# Mutating a nanobody against ATP phosphoribosyltransferase

The target is ATP phosphoribosyltransferase from Agaricomycetes.

Target sequence: MSLARYKLVFFSPVSSTRGILEHLFTTFPAHVGKIGNYERCAFLTRGTGQFCATAGANPTIGTPGTLERVEEDRVEVLVLERIREVVATLKDVHPYEEVAYDVYKLEDY

Starting nanobody, numbered sequentially along the chain: QVQLVESGGGLVQAGGSLRLSCAASGFDVRYYIMGWYRQAPGKQRELVAAINRDGTTDYGDSVKGRFTISRGNAKNTVYLQMNSLSVEDTAVYYCARAKLRRGSSNYVGYVAYWGQGTQVTVSS

Co-folded model of the target and the binder:
Amino acid sequence: MSLARYKLVFFSPVSSTRGILEHLFTTFPAHVGKIGNYERCAFLTRGTGQFCATAGANPTIGTPGTLERVEEDRVEVLVLERIREVVATLKDVHPYEEVAYDVYKLEDY
Amino acid sequence: QVQLVESGGGLVQAGGSLRLSCAASGFDVRYYIMGWYRQAPGKQRELVAAINRDGTTDYGDSVKGRFTISRGNAKNTVYLQMNSLSVEDTAVYYCARAKLRRGSSNYVGYVAYWGQGTQVTVSS
Repeated sequence: MSLARYKLVFFSPVSSTRGILEHLFTTFPAHVGKIGNYERCAFLTRGTGQFCATAGANPTIGTPGTLERVEEDRVEVLVLERIREVVATLKDVHPYEEVAYDVYKLEDY
Repeated sequence: QVQLVESGGGLVQAGGSLRLSCAASGFDVRYYIMGWYRQAPGKQRELVAAINRDGTTDYGDSVKGRFTISRGNAKNTVYLQMNSLSVEDTAVYYCARAKLRRGSSNYVGYVAYWGQGTQVTVSS
């Protein structure tokens, strides 16, 4: 029986990426970013995040209905087992109220 | 398991000062957005001060220049120094751990955890 393997992809404001990854690597050193004898493995792609907040998101200030573009990192990291705990920790440490992320279950070849 | 415990409230005369403390447990305050909110009788709870993980701060307009938020990382504690207090500052003050609206560095989307609150009463 092989270990379950996942690709976790999440999006982070540029200023938060290092802190989020450090927290995940420290909390799950054997499970997040572990590839053989290499640890703390991740791949980062700088890009532009795009979104439009709806009226229900937070009506206090800002401009609901406006298309926003912000500089973000797309982070890819391998996760071995414990994906539910890893995702919960990501949501906890991530600065945003709604975290953009996806989990892909990987085949074992 | 996350706990926020406020202290330092009390009765103070107008023009005086108070320092509120928020002892945090279950997490490290360095890595989260922390804030102070207050609620006066009959009013909605409002932001007083916030401190981001990089140390940048934000303040409500009515307290700017008079109040200062800070972190004591060794004690895992967030502070609110309140100077030049007036009767309008009378409220229950709450410590908070907050989440940002996506794309913002300082606009709170919601508060994830609240403390129980500490009463501040300013007498004339």

All structures and effects described here are computed predictions, not experimental measurements.

Design 1. The nanobody's Arg97 forms a salt bridge with target Asp92, while its Tyr107 hydrogen-bonds to target Asn58 and rests against Thr60 and Ile61. True or false: mutating Arg97 to His and Tyr107 to Ile changes binding very little? Prediction: False; binding deteriorates sharply, and the starting nanobody remains the running best. No reliable pose emerges. Losing the salt bridge is a plausible cause, but either mutation could be responsible.

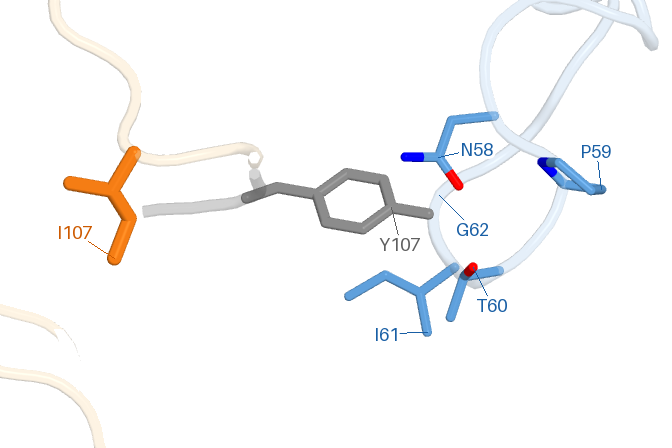
Tyr107 to Ile, overlaid on the earlier pose near target Asn58, Thr60 and Ile61, with the old side chain gray, the new one orange and target residues blue. Throughout, dashed lines are the polar contacts of just the one model drawn; a bond that most other predictions lack is treated as absent in the text.

Design 2. Arg101, in the nanobody's CDR3 loop, hydrogen-bonds to the target backbone at Asn58 and Ile61. What's the likely effect of Arg101 to Lys? Prediction: Likely no real change, so arginine stays. Lysine lies against target Asn58 and Thr60, perhaps offsetting the lost hydrogen bonds.

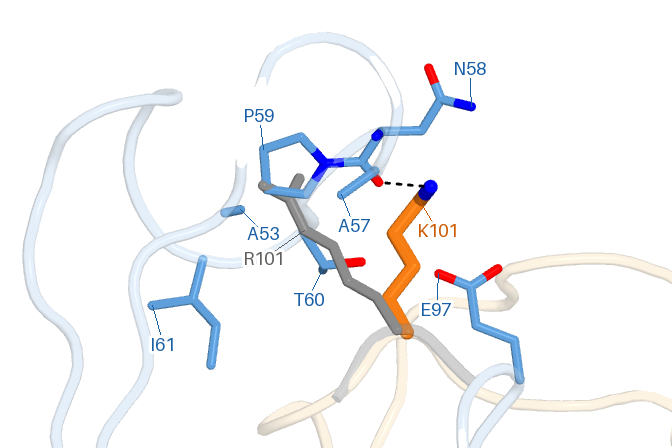
Arg101 to Lys near target Asn58, Thr60 and Ile61.

Design 3. Arg53, in CDR2, hydrogen-bonds to the backbone of target Val93. Is the effect of Arg53 to Phe on affinity positive, negative, or null? Prediction: Negative, and the mutation is dropped. Phenylalanine settles against target Ser15 and Gly19, and the nanobody's Tyr107 loses touch with target Ile61. The ring's packing probably fails to repay the lost polar contact.

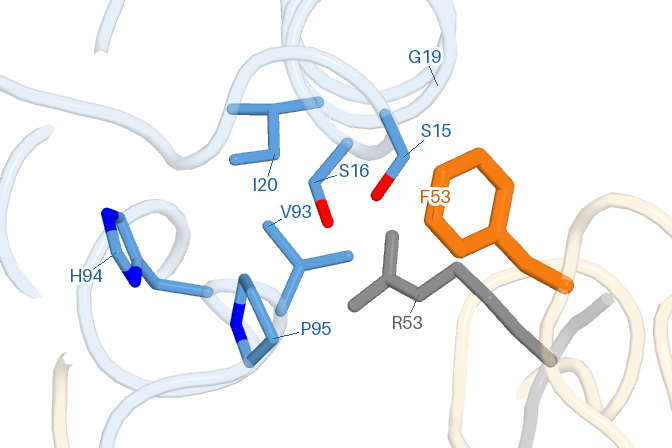
Arg53 to Phe near target Ser15, Gly19 and Val93.

Design 4. Gly103, in CDR3, hydrogen-bonds through its backbone to target Tyr96. Does Gly103 to Glu weaken or strengthen binding? Prediction: It weakens binding greatly, so glycine stays. The nanobody cannot be placed with confidence. The loop may need glycine's small size or its freedom to bend.

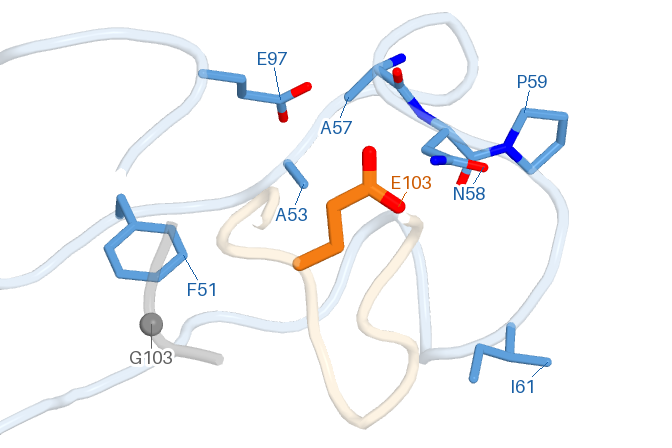
Gly103 to Glu, overlaid on the earlier pose near target Phe51, Asn58 and Glu97.

Design 5. The nanobody's Arg53 bonds to the backbone of target Val93, while its Arg102 lies against target Phe51 and Tyr96 and forms a salt bridge with Glu72. Does a variant with Arg53 to Asp and Arg102 to Tyr outperform the running best? Prediction: Yes; it binds better and becomes the running best. Asp53 hydrogen-bonds to target Ser16, and Tyr102 keeps both aromatic neighbors while hydrogen-bonding to target Glu72. Elsewhere, the nanobody's Tyr31 gains contact with target Glu22, its Arg101 loses the bond to target Asn58, and its Tyr107 leaves target Ile61. Tyrosine seems suited to an aromatic patch with an acidic edge, though the gain could come from either mutation.

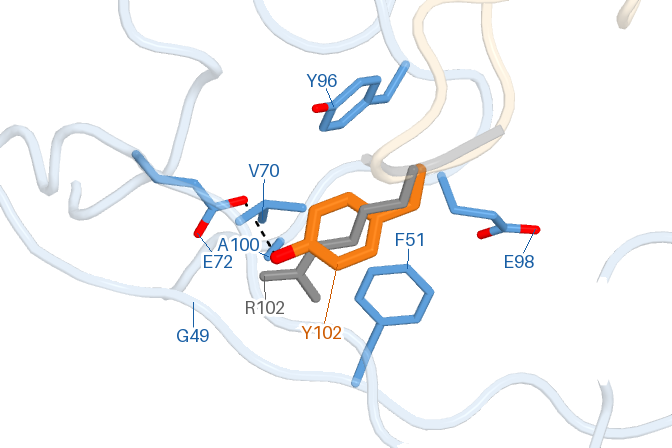
Arg102 to Tyr near target Phe51, Glu72 and Tyr96.

Design 6. Tyr32, in CDR1, hydrogen-bonds to target Asp92 and presses against it and Val93. The nanobody's Tyr102 meets target Phe51, Tyr96 and Glu72. True or false: Tyr32 to Ile with Tyr102 to Asn changes binding very little? Prediction: False; binding deteriorates badly, and both tyrosines stay. Ile32 only grazes the old partners. Asn102 keeps the aromatic contacts but trades target Glu72 for Glu98, and the nanobody's Arg97 adds a bond to the backbone of target Asp92. The smaller side chains may fill their sites less well.

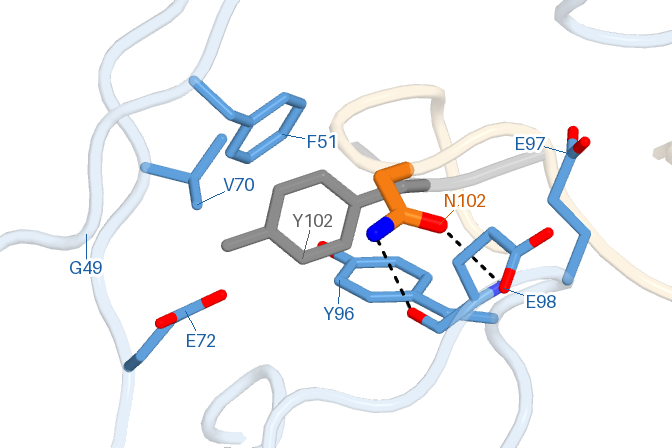
Tyr102 to Asn near target Phe51, Tyr96 and Glu98.

Design 7. The nanobody's Tyr32 covers target Asp92 and Val93, hydrogen-bonding to the former. What's the likely effect of Tyr32 to Gly alone? Prediction: Likely a large loss in binding, so it is discarded. Glycine scarcely reaches target Val93, and the nanobody's Arg97 again bonds to the backbone of target Asp92. Tyrosine's ring and hydroxyl probably anchor CDR1 to this helix, which could also explain design 6.

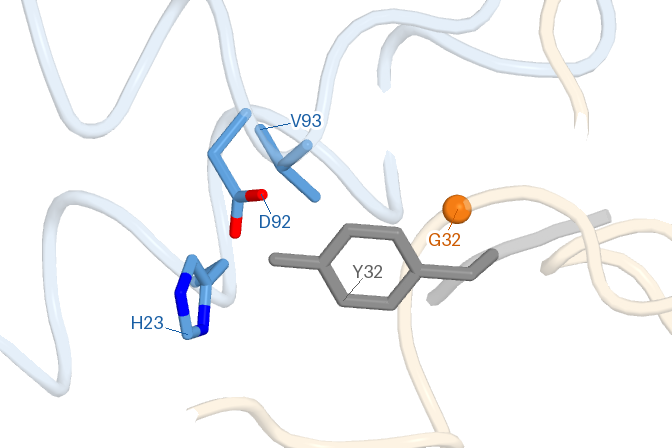
Tyr32 to Gly near target His23, Asp92 and Val93.

Design 8. Lys99, in CDR3, hydrogen-bonds to the target backbone at Lys91, Asp92 and His94 and lies along Tyr96 and Glu97. The nanobody's Ser104 just brushes target Tyr96. Is the effect of Lys99 to Val with Ser104 to Tyr positive, negative, or null? Prediction: Strongly negative for affinity; neither is kept. No dependable complex emerges. Lysine's amine appears to cap the carbonyls at a target helix's end, which valine cannot do, though the bulky tyrosine may also hurt.

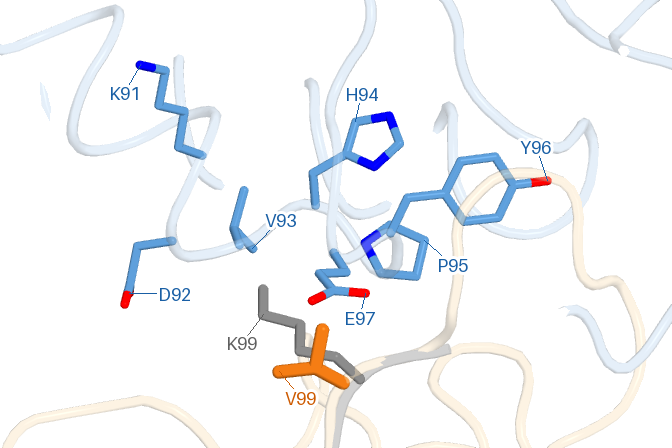
Lys99 to Val near target Lys91, Asp92 and His94.

Design 9. The nanobody's Asp53 bonds to target Ser16, and its Lys99 holds that helix end. Does Asp53 to Tyr with Lys99 to Ser weaken or strengthen binding? Prediction: It weakens binding severely, and both are dropped. The pose is uncertain. Serine is polar but probably too short to replace lysine, and tyrosine's share of the loss is unknown.

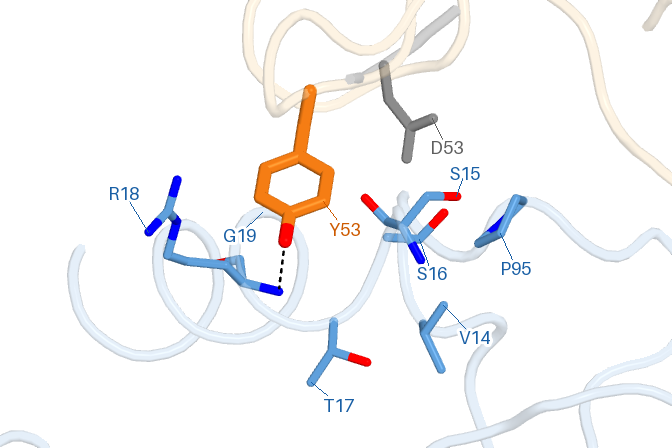
Asp53 to Tyr near target Ser15, Ser16 and Gly19.

Design 10. The same two nanobody residues bond to target Ser16 and the backbone around Asp92. Does a variant with Asp53 to Asn and Lys99 to Phe outperform the running best? Prediction: No; it binds far worse and is set aside. Again there is no trustworthy pose. Asparagine is a mild substitution, so suspicion falls on losing Lys99, although that residue is not mutated alone.

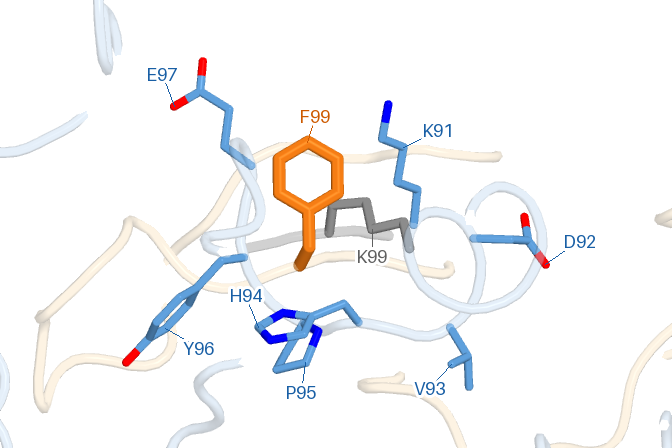
Lys99 to Phe near target Asp92, His94 and Tyr96.

Design 11. In the running best, the nanobody's Arg101 now only skims target Tyr96. True or false: Arg101 to Lys changes binding very little here? Prediction: False; binding improves, giving a new running best. Lysine hydrogen-bonds to the target backbone at Ala57 and Asn58, touches Pro59 and forms a salt bridge with Glu97. The same mutation is neutral in design 2, plausibly because arginine there has hydrogen bonds to lose.

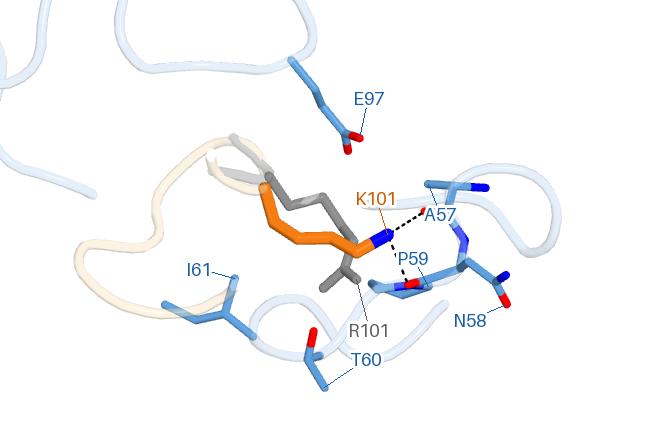
Arg101 to Lys near target Ala57, Asn58 and Glu97.

Design 12. Thr56, in CDR2, makes no lasting contact with the target. What's the likely effect of Thr56 to Ser? Prediction: Likely no real change, and threonine stays. Serine also finds no partner, so the missing methyl group presumably matters little.

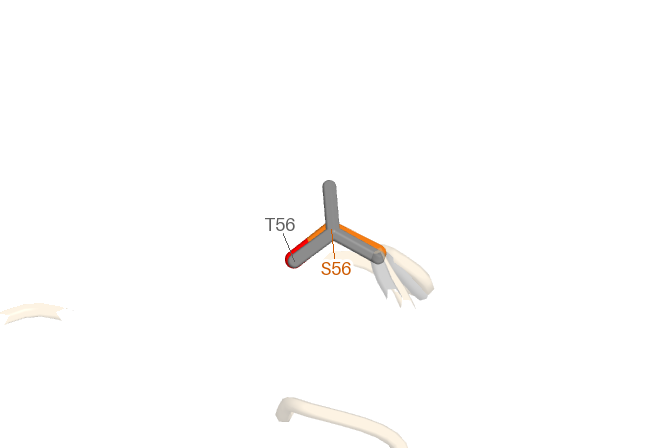
Thr56 to Ser, with no target residue close enough to draw.

Design 13. Tyr31, in CDR1, rests on target Gly19, Glu22 and His23. Leu100, in CDR3, pairs backbone to backbone with target Pro95 and Glu97 and leans on Pro95. Is the effect of Tyr31 to Thr with Leu100 to Lys positive, negative, or null? Prediction: Negative for affinity, so neither carries forward. Thr31 reaches only target His23. Lys100 keeps the backbone bonds but shifts onto target Tyr96, and the nanobody's Tyr107 leaves target Thr60. Reduced coverage of the helix by residue 31 may explain the loss.

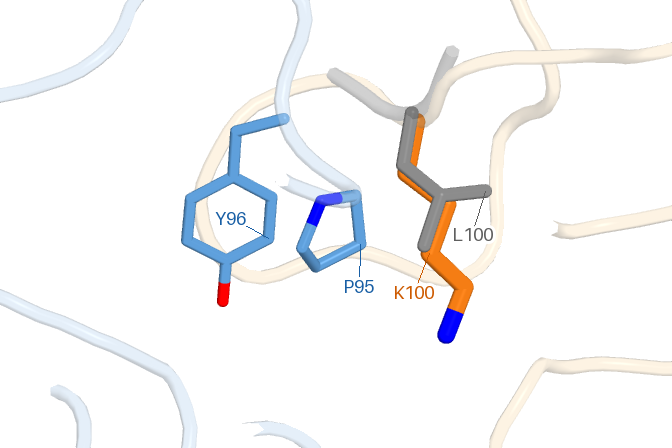
Leu100 to Lys near target Pro95 and Tyr96.

Design 14. The nanobody's Asp53 bonds to target Ser16, and its Lys101 links the target's Asn58 loop with Glu97. Does Asp53 to Ser with Lys101 to His weaken or strengthen binding? Prediction: It weakens binding, and the running best stands. Ser53 makes only glancing contact, while His101 hydrogen-bonds to target Asn58 and Glu97. The nanobody's Asn52 gains a bond to target Ser15, but its Tyr107 leaves target Thr60. Losing the Ser16 bond or the salt bridge may outweigh the gains.

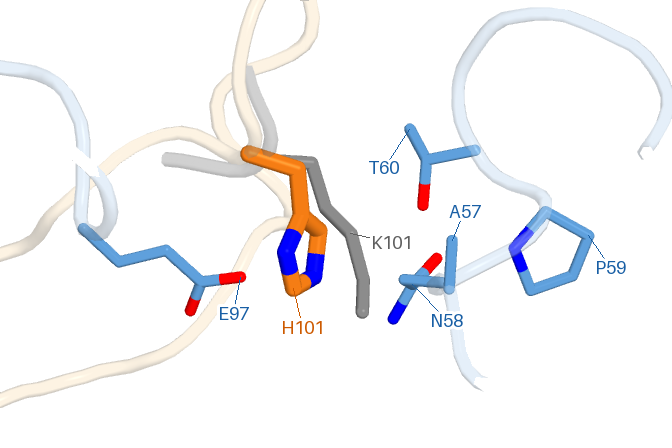
Lys101 to His near target Asn58, Thr60 and Glu97.

Design 15. The nanobody's Arg97 pairs with target Asp92, and its Gly103 now sits lightly against target Phe51, Ile61, Val70 and Tyr96. Does a variant with Arg97 to Tyr and Gly103 to Val outperform the running best? Prediction: No; it binds much worse and is rejected. No convincing pose is found. A lost charge pair, a crowded loop or both could be responsible, echoing designs 1 and 4.

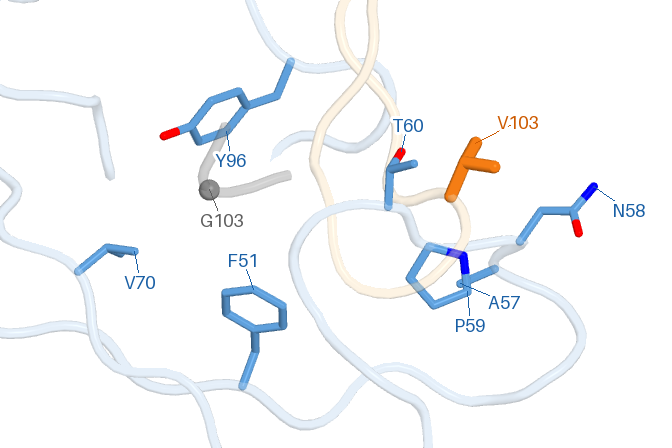
Gly103 to Val, overlaid on the earlier pose near target Phe51, Val70 and Tyr96.

Design 16. The nanobody's Tyr31 covers target Gly19, Glu22 and His23, and its Leu100 pairs with the target backbone at Pro95 and Glu97. True or false: Tyr31 to Leu with Leu100 to Lys changes binding very little? Prediction: True, and the running best is unchanged. Leu31 contacts target Gly19, His23 and Val93, while Lys100 keeps the backbone bonds and touches target Pro95 and Tyr96. Only residue 31 differs from design 13, suggesting that leucine covers this surface better than the smaller threonine.

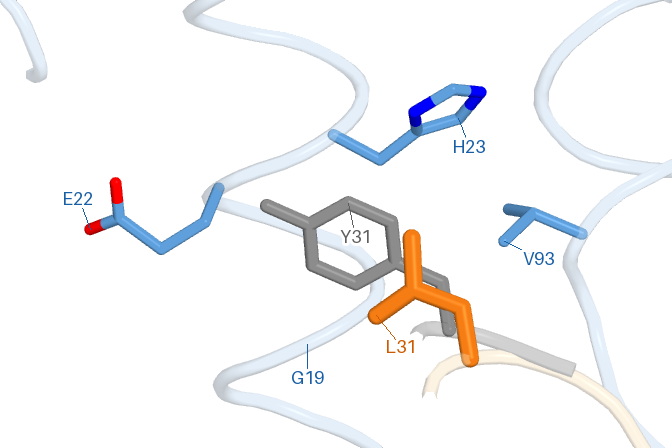
Tyr31 to Leu near target Gly19, His23 and Val93.

Design 17. Asp28, in CDR1, has no stable target contact, and Tyr107, in CDR3, rests on target Thr60. What's the likely effect of Asp28 to Pro with Tyr107 to Glu? Prediction: Likely a gain in binding, and both are kept. Pro28 meets target His23, while Glu107 hardly reaches target Thr60. The nanobody's Tyr102 gains contact with target Glu98, its Lys101 loses the salt bridge, and its Ser104 leaves target Ile61. Proline may add packing and stiffen CDR1, but these mixed changes do not clearly explain the gain.

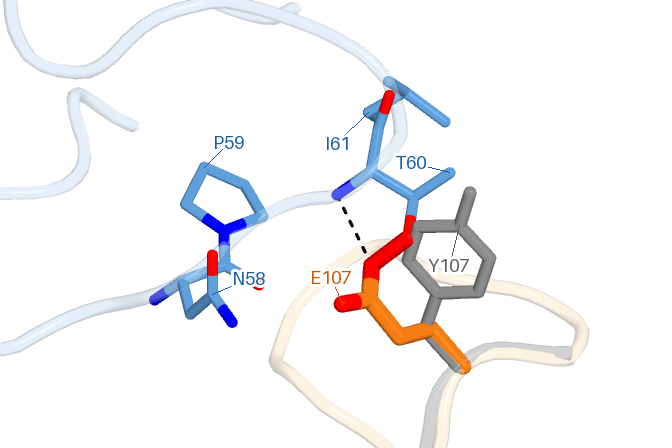
Tyr107 to Glu near target Asn58, Thr60 and Ile61.

Design 17 is the overall best, with a confidently modelled interface and far better predicted binding than the start. It carries Asp28 to Pro, Arg53 to Asp, Arg101 to Lys, Arg102 to Tyr and Tyr107 to Glu.

Final sequence: QVQLVESGGGLVQAGGSLRLSCAASGFPVRYYIMGWYRQAPGKQRELVAAINDDGTTDYGDSVKGRFTISRGNAKNTVYLQMNSLSVEDTAVYYCARAKLKYGSSNEVGYVAYWGQGTQVTVSS

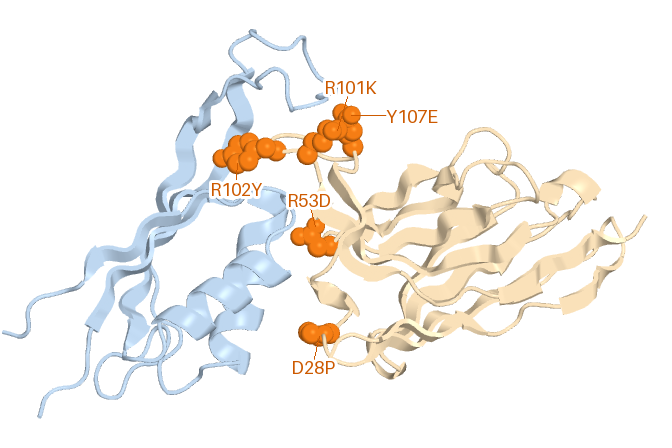
The final complex, with the target pale blue, the nanobody pale orange and side chains that differ from the start as orange spheres.

The predictions favor a binder that grips the target from Lys91 to Glu97. On the nanobody, that means Tyr32 for packing and hydrogen bonding, Arg97 for the salt bridge to target Asp92, Lys99 for the helix-end carbonyls, and backbone pairing at position 100. The evidence for Arg97 and Lys99 comes from paired mutations.

Around that core, they favor tyrosine or leucine at nanobody position 31, Asp53 facing target Ser16 together with Tyr102 on the aromatic patch, and Lys101 once that pair is present. Pro28 and Glu107 are likewise supported only as a pair. They disfavor shrinking Tyr32, replacing Arg97 or Lys99, placing an aromatic ring at 53, or giving Gly103 a larger side chain.